Changing a minibinder against the spore protein Tlp

The target is the small, acid-soluble spore protein Tlp from Bacillota.

Target sequence: MHKPKPDDRSNNAERIENNIGHTMQNLNEARDFAKAHADELSETDKRRIEEKNQRRERAIEGMREEIKDEVHDQQHRS

Starting binder: SDDEELDKKTKDVSDAIKAIGLSKEQEQELINALNEVAKAKKSRKSRAEKLLALLNLMLLIAKYTKDSSISPRKILFNNFQKLLKTVTSQ

The predicted pose of the binder on its target:
Amino acid sequence: MHKPKPDDRSNNAERIENNIGHTMQNLNEARDFAKAHADELSETDKRRIEEKNQRRERAIEGMREEIKDEVHDQQHRS
Amino acid sequence: SDDEELDKKTKDVSDAIKAIGLSKEQEQELINALNEVAKAKKSRKSRAEKLLALLNLMLLIAKYTKDSSISPRKILFNNFQKLLKTVTSQ
Repeated sequence: MHKPKPDDRSNNAERIENNIGHTMQNLNEARDFAKAHADELSETDKRRIEEKNQRRERAIEGMREEIKDEVHDQQHRS
Repeated sequence: SDDEELDKKTKDVSDAIKAIGLSKEQEQELINALNEVAKAKKSRKSRAEKLLALLNLMLLIAKYTKDSSISPRKILFNNFQKLLKTVTSQ
């Protein structure tokens, strides 16, 4: 997840909350699929699955940084 | 009560973490992050603060369970999602 648009500040936490569930589920399903089918998958297929999961991990990190900014903004608004 | 539900979901995640078979240090790091989630909810922190604690835990789960067995990892992810819903509910 990239830094949000300037006008998206009021719903940022809600959007991240919804994305957490989807990203975690997709990451877990892909890991389970790759592990369950390891003997059947080519090295190319294994690499493609890992690359997609790396993108999911980066998305989680991006969500964390985005919400971290939201927390700092809340703490400095008074 | 809300605290009883939180304690149950927290324990379920804790038990699932311990079932993964991680190193002692990795397990303790996950347990510490889990406790920060529970503390944020009990302290009635903002939604953003609670989500930050959840994301910290989620990142560590994703990092340390990459090569874990399917069944224990599935239980952990399912229990994490239940904890997420409990922590973010009104």

All structures and binding effects described here are computed predictions, not measurements.

The first candidate changes the binder's isoleucine 70 to alanine. Ile70, in helix 4, rests against the target's Asp32, Lys35 and Ala36. By the score, the candidate is far inferior to the starting design. Alanine only grazes Asp32, so its methyl group is probably too small to cover this patch.

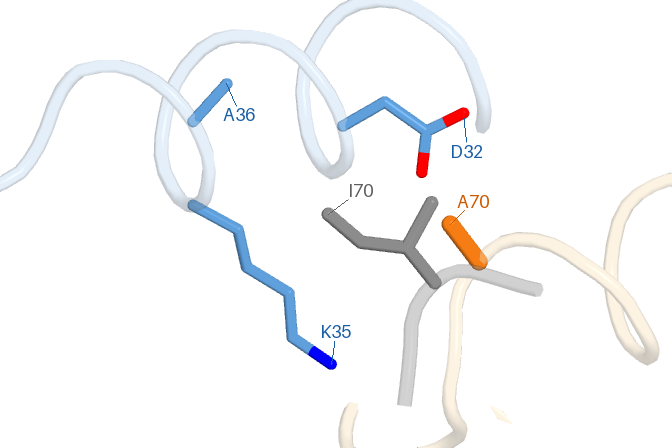
Isoleucine 70 to alanine near Asp32, Lys35 and Ala36, with the old side chain gray, the new one orange and target residues blue. These views use one predicted model apiece and draw its polar contacts as dashes; some don't hold up in repeat predictions, and the text doesn't count them.

Next, leucine 52 changes to valine in helix 3, where leucine touches the target's Ile67, Lys68 and Val71. The result is far inferior. The shorter valine misses Val71, and the binder's Leu55 loses the target's Ile67, suggesting a looser hydrophobic fit.

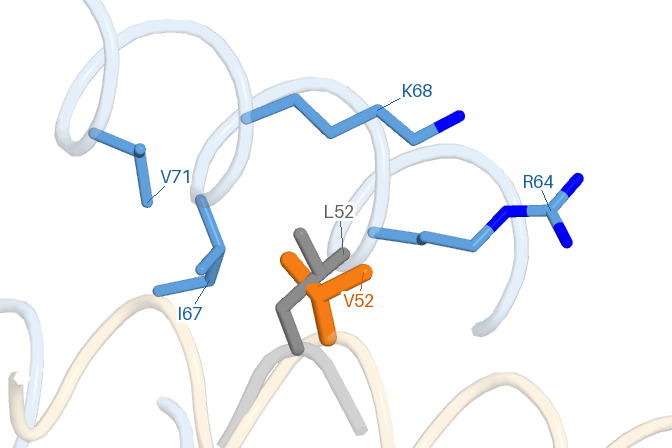
Leucine 52 to valine, with the target's Arg64, Ile67, Lys68 and Val71.

Two changes come together: leucine 52 to methionine and arginine 73 to glutamine. Leu52 covers the patch just described, while Arg73, in helix 4, forms a salt bridge with the target's Asp32 and lies against its like-charged Arg31. This pair scores as far inferior. Methionine also misses Val71, and glutamine gives up the salt bridge while hydrogen-bonding to the target's Lys35. Either loss could matter.

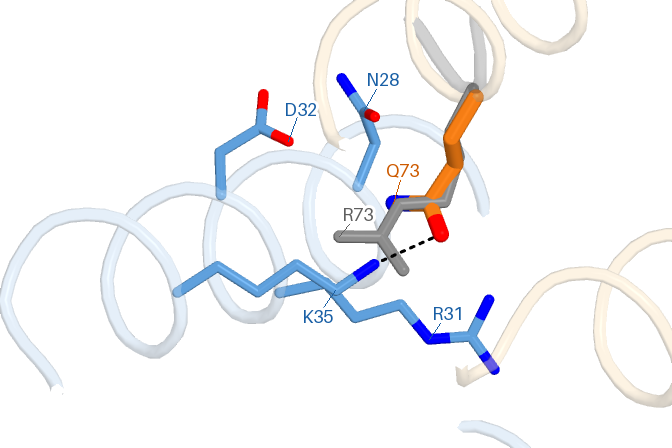
Arginine 73 to glutamine, with the target's Asn28, Arg31, Asp32 and Lys35.

Another candidate changes isoleucine 70 to proline, again at the contact with the target's Asp32, Lys35 and Ala36. It is inferior by the score. Proline keeps only Lys35, so, like alanine, it seems to cover too little surface.

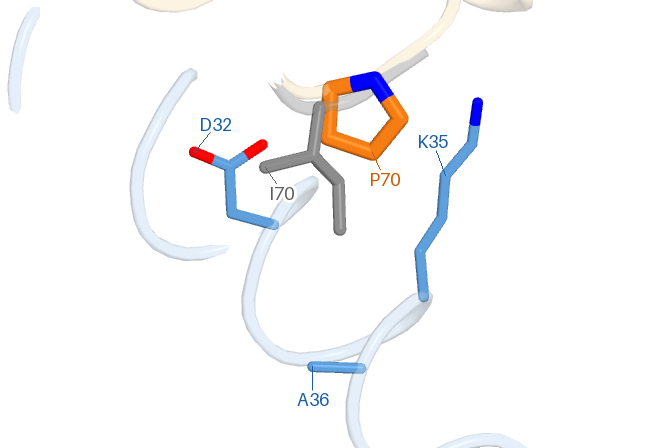
Isoleucine 70 to proline, with the target's Asp32, Lys35 and Ala36.

In the loop between helices 3 and 4, lysine 66 changes to tryptophan. The lysine lies along the target's Arg31 and makes a salt bridge with Glu50. The score rates this as far inferior. Tryptophan touches the target's Arg31 and Asn53 and hydrogen-bonds to Arg31 through its backbone, but these contacts apparently cannot replace the charge pair.

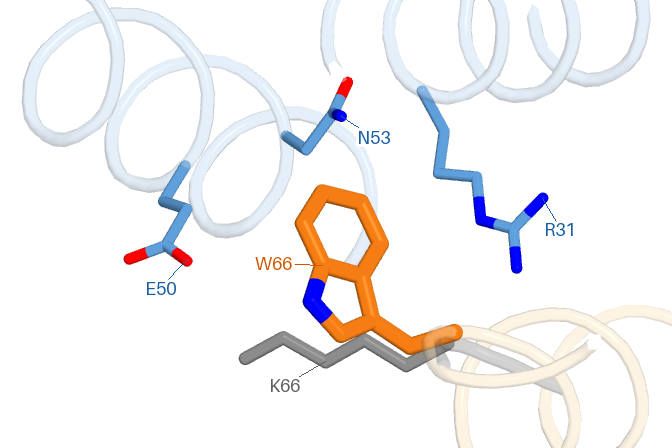
Lysine 66 to tryptophan, with the target's Arg31, Glu50 and Asn53.

Within helix 3, leucine 55 changes to isoleucine and methionine 58 to tryptophan. Leu55 touches the target's Ile20, Met63, Arg64 and Ile67, and Met58 its Ile20, Thr23, Met24 and Ile60. The candidate scores about level with the start, which remains the best design so far. Isoleucine keeps only Ile20 and Arg64, while tryptophan meets Met24, Leu27 and Ile60. The changes may offset each other, or both may be tolerated.

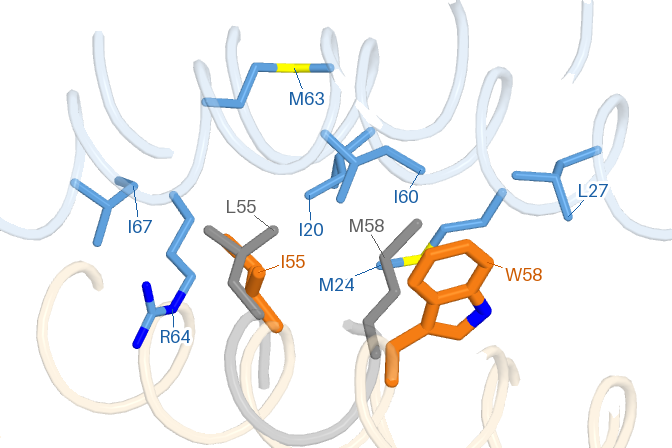
Leucine 55 to isoleucine and methionine 58 to tryptophan, with target residues including Ile20, Met24, Leu27 and Ile60.

Serine 46 changes to leucine in the loop before helix 3, where serine hydrogen-bonds to the target's Gln74. This proves far inferior by the score. Leucine still touches Gln74 but has no hydroxyl, so the lost hydrogen bond is a likely cause.

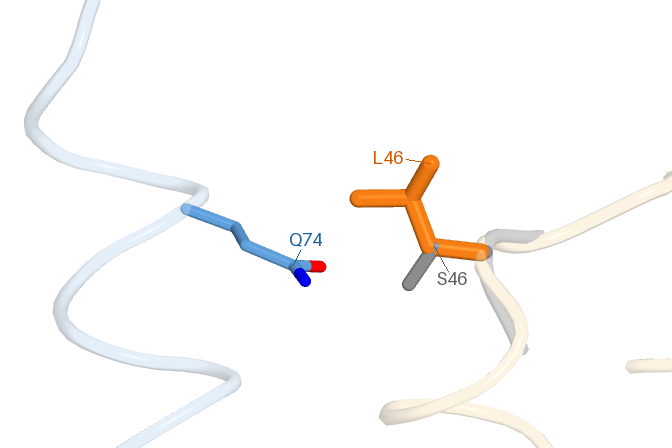
Serine 46 to leucine, with the target's Gln74.

In helix 4, phenylalanine 77 changes to tyrosine and glutamine 81 to aspartate. Phe77 sits against the target's Met24 and Asn28, and Gln81 hydrogen-bonds to the backbone of its Gly21. The score is essentially unchanged, and neither change is kept. Tyrosine retains the ring's contacts and adds a hydrogen bond to the target's Arg31, while aspartate makes no lasting contact. Gain and loss may cancel.

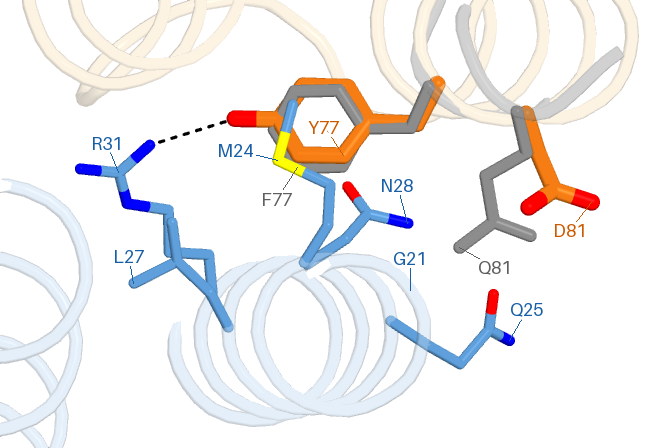
Phenylalanine 77 to tyrosine and glutamine 81 to aspartate, with target residues including Gly21, Met24, Asn28 and Arg31.

The next candidate changes alanine 62 to tyrosine in helix 3, where the backbone hydrogen-bonds to the target's Arg31. It comes out far inferior. That bond survives, and the ring touches the target's Leu27, Arg31 and Glu57. The contacts do not explain the decline, though crowding is possible.

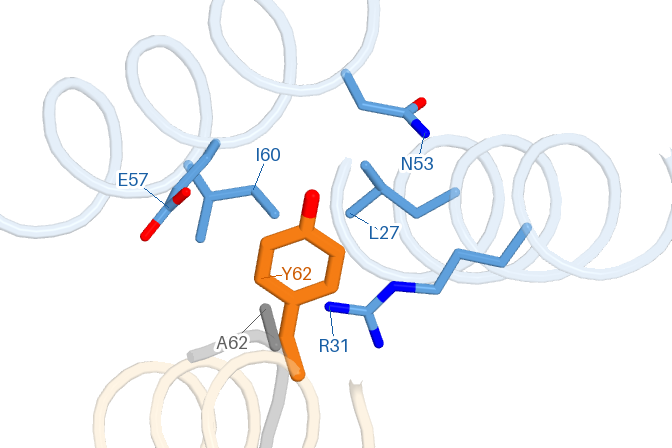
Alanine 62 to tyrosine, with target residues including Leu27, Arg31 and Glu57.

Lysine 66 now changes to methionine, replacing the side chain that meets the target's Arg31 and Glu50. By the score, this is far inferior. Methionine has a similar shape and keeps the Arg31 contact but cannot form the salt bridge, which points to the charge as what matters.

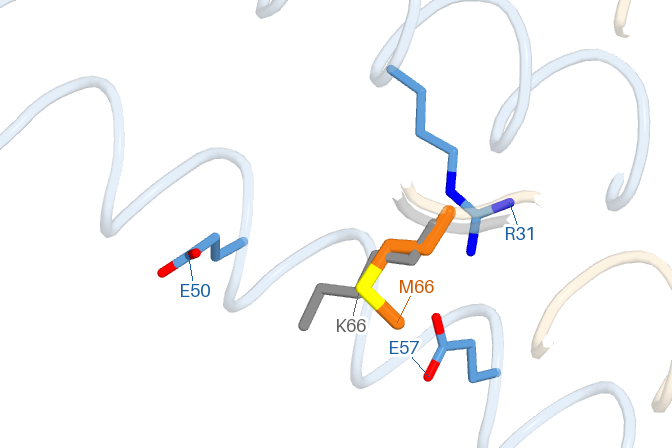
Lysine 66 to methionine, with the target's Arg31, Glu50 and Glu57.

Methionine 58 changes to histidine, together with lysine 66 to arginine. The old residues contact the target's Ile20, Thr23, Met24 and Ile60, and its Arg31 and Glu50, respectively. The combination is far inferior. Histidine loses Thr23, while arginine pairs with the target's Glu57 instead of Glu50 and brings its charge close to Arg31. Neither change can be blamed alone, but all three replacements of Lys66 lack the Glu50 bridge.

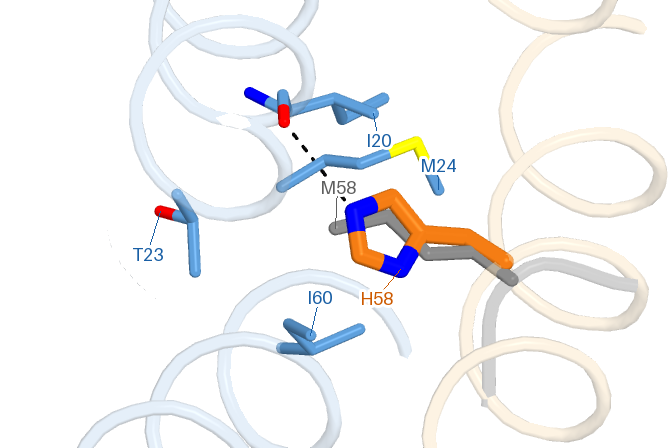
Methionine 58 to histidine, with the target's Ile20, Thr23, Met24 and Ile60.

In helix 3, arginine 47 changes to lysine and leucine 59 to glutamine. Arg47 touches the target's Ala13 and forms a salt bridge with Glu17, while Leu59 touches its Ile60, Glu61 and Arg64. This candidate is superior by the score and becomes the best design so far, carrying both changes forward. Lysine keeps the salt bridge, and glutamine touches only Ile60. Fewer contacts do not explain a gain, although a polar residue may suit the charged surroundings of position 59.

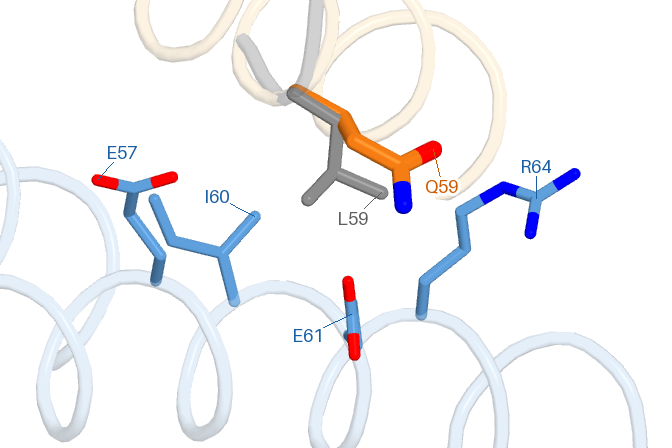
Leucine 59 to glutamine, with the target's Glu57, Ile60, Glu61 and Arg64.

On that design, isoleucine 61 changes to glutamate in helix 3, at a contact with the target's Met24. The score barely moves, and isoleucine stays. Glutamate also touches Met24, suggesting that this contact does not need a fully hydrophobic side chain.

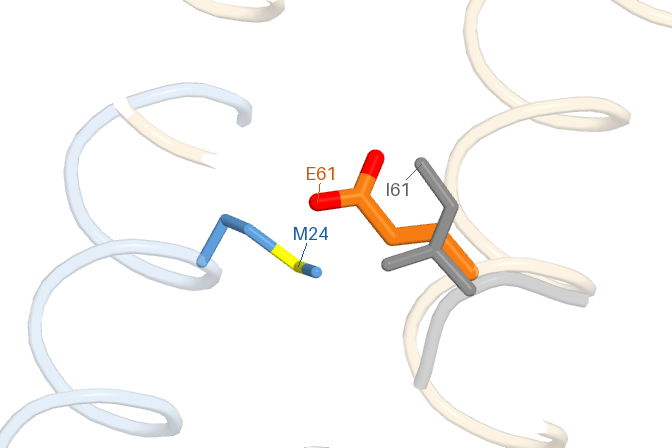
Isoleucine 61 to glutamate, with the target's Met24.

Methionine 58 changes to alanine, shortening the side chain that reaches the target's Ile20, Thr23, Met24 and Ile60. The score finds this superior, making it the best design so far. Alanine touches only Met24, but the binder's Thr65 gains a hydrogen bond to the target's Arg31, and Phe77 reaches the target's Leu27. The small residue may let its neighbours settle against the target, though the earlier tryptophan candidate shows that bulk can be accommodated.

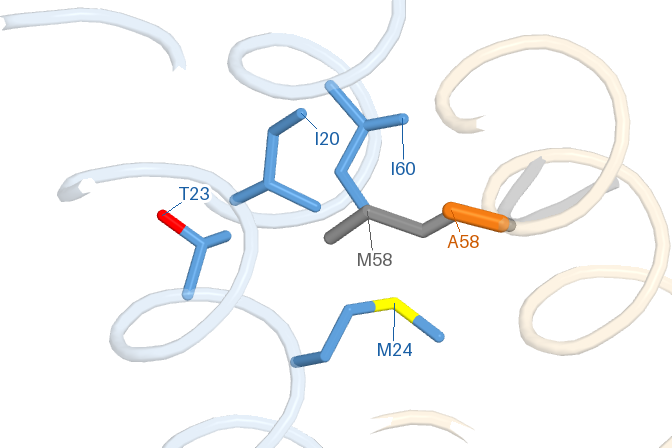
Methionine 58 to alanine, with the target's Ile20, Thr23, Met24 and Ile60.

With Ala58 in place, lysine 47 changes to arginine and threonine 88 to serine. Both old residues engage the target's Glu17, Lys47 by a salt bridge and Thr88, in helix 4, by a hydrogen bond. The candidate is comparable by the score and is not kept. Arginine retains the bridge and adds the target's Ala13 and Glu14, while serine touches Glu17 without the hydrogen bond. Either positive residue seems workable at position 47.

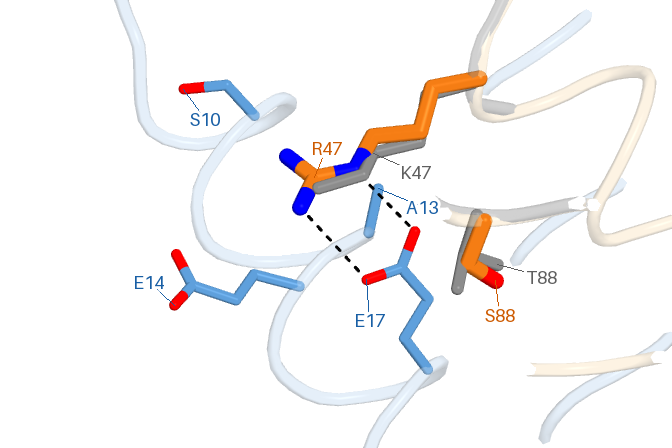
Lysine 47 to arginine and threonine 88 to serine, with the target's Ser10, Ala13, Glu14 and Glu17.

Glutamine 59 changes to tryptophan, and arginine 73 to isoleucine. In the best design so far, Gln59 hydrogen-bonds to the target's Glu61 and Arg64, while Arg73 hydrogen-bonds to its Asn28 and pairs with Asp32. The result is inferior by the score. Tryptophan lies against the target's Ile60, Glu61 and Arg64 without hydrogen bonds, and isoleucine only brushes Asn28. Losing polar interactions at either site could be responsible.

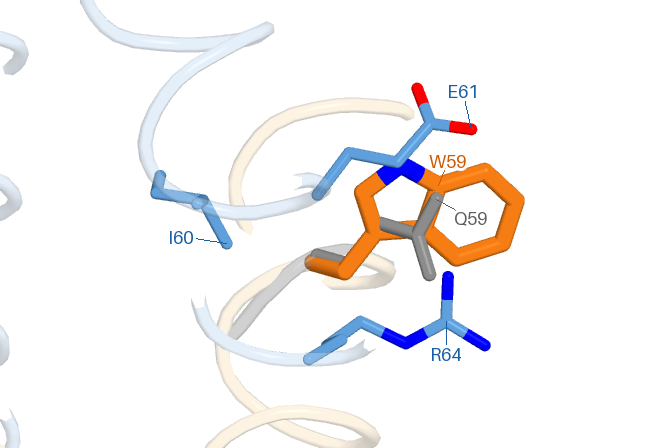
Glutamine 59 to tryptophan, with the target's Ile60, Glu61 and Arg64.

The best design overall carries arginine 47 to lysine, methionine 58 to alanine and leucine 59 to glutamine. It is far superior to the start by the score, and its interface is predicted with confidence.

Final binder: SDDEELDKKTKDVSDAIKAIGLSKEQEQELINALNEVAKAKKSRKSKAEKLLALLNLAQLIAKYTKDSSISPRKILFNNFQKLLKTVTSQ

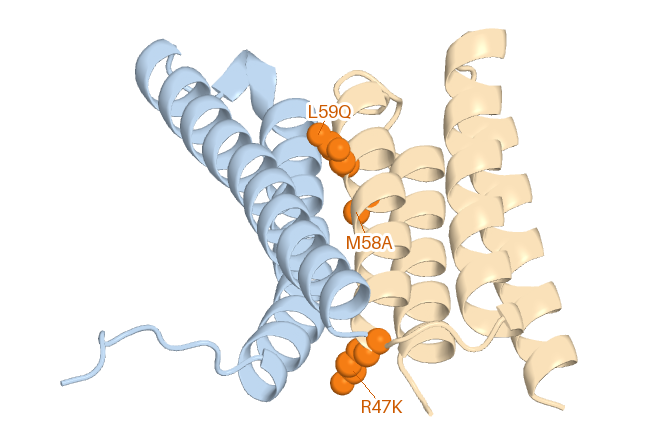
The whole final complex, with the target pale blue, the binder pale orange and side chains that differ from the start as orange spheres.

Against Tlp, the predictions favor a hydrophobic centre bordered by specific polar contacts. The binder's Leu51, Leu52 and Leu55 cover the area around the target's Ile67, while Phe77, Phe80 and Leu84 cover its Ile20 and Met24. Of these, only Leu52 is changed alone, and it is preferred to valine. Position 70 is best served by isoleucine, which spans the target's Asp32, Lys35 and Ala36, and position 58 by alanine.

Among the polar contacts, the predictions favor the binder's Ser46 for the target's Gln74 and Lys66 for its Glu50. With less certainty, because they change only in pairs, they favor a positive residue at 47 for Glu17, Gln59 for Glu61 and Arg64, and Arg73 for Asn28 and Asp32. They argue against shrinking positions 52 or 70, putting a large ring at 62, or trading the polar contacts at 46 and 66 for hydrophobic bulk.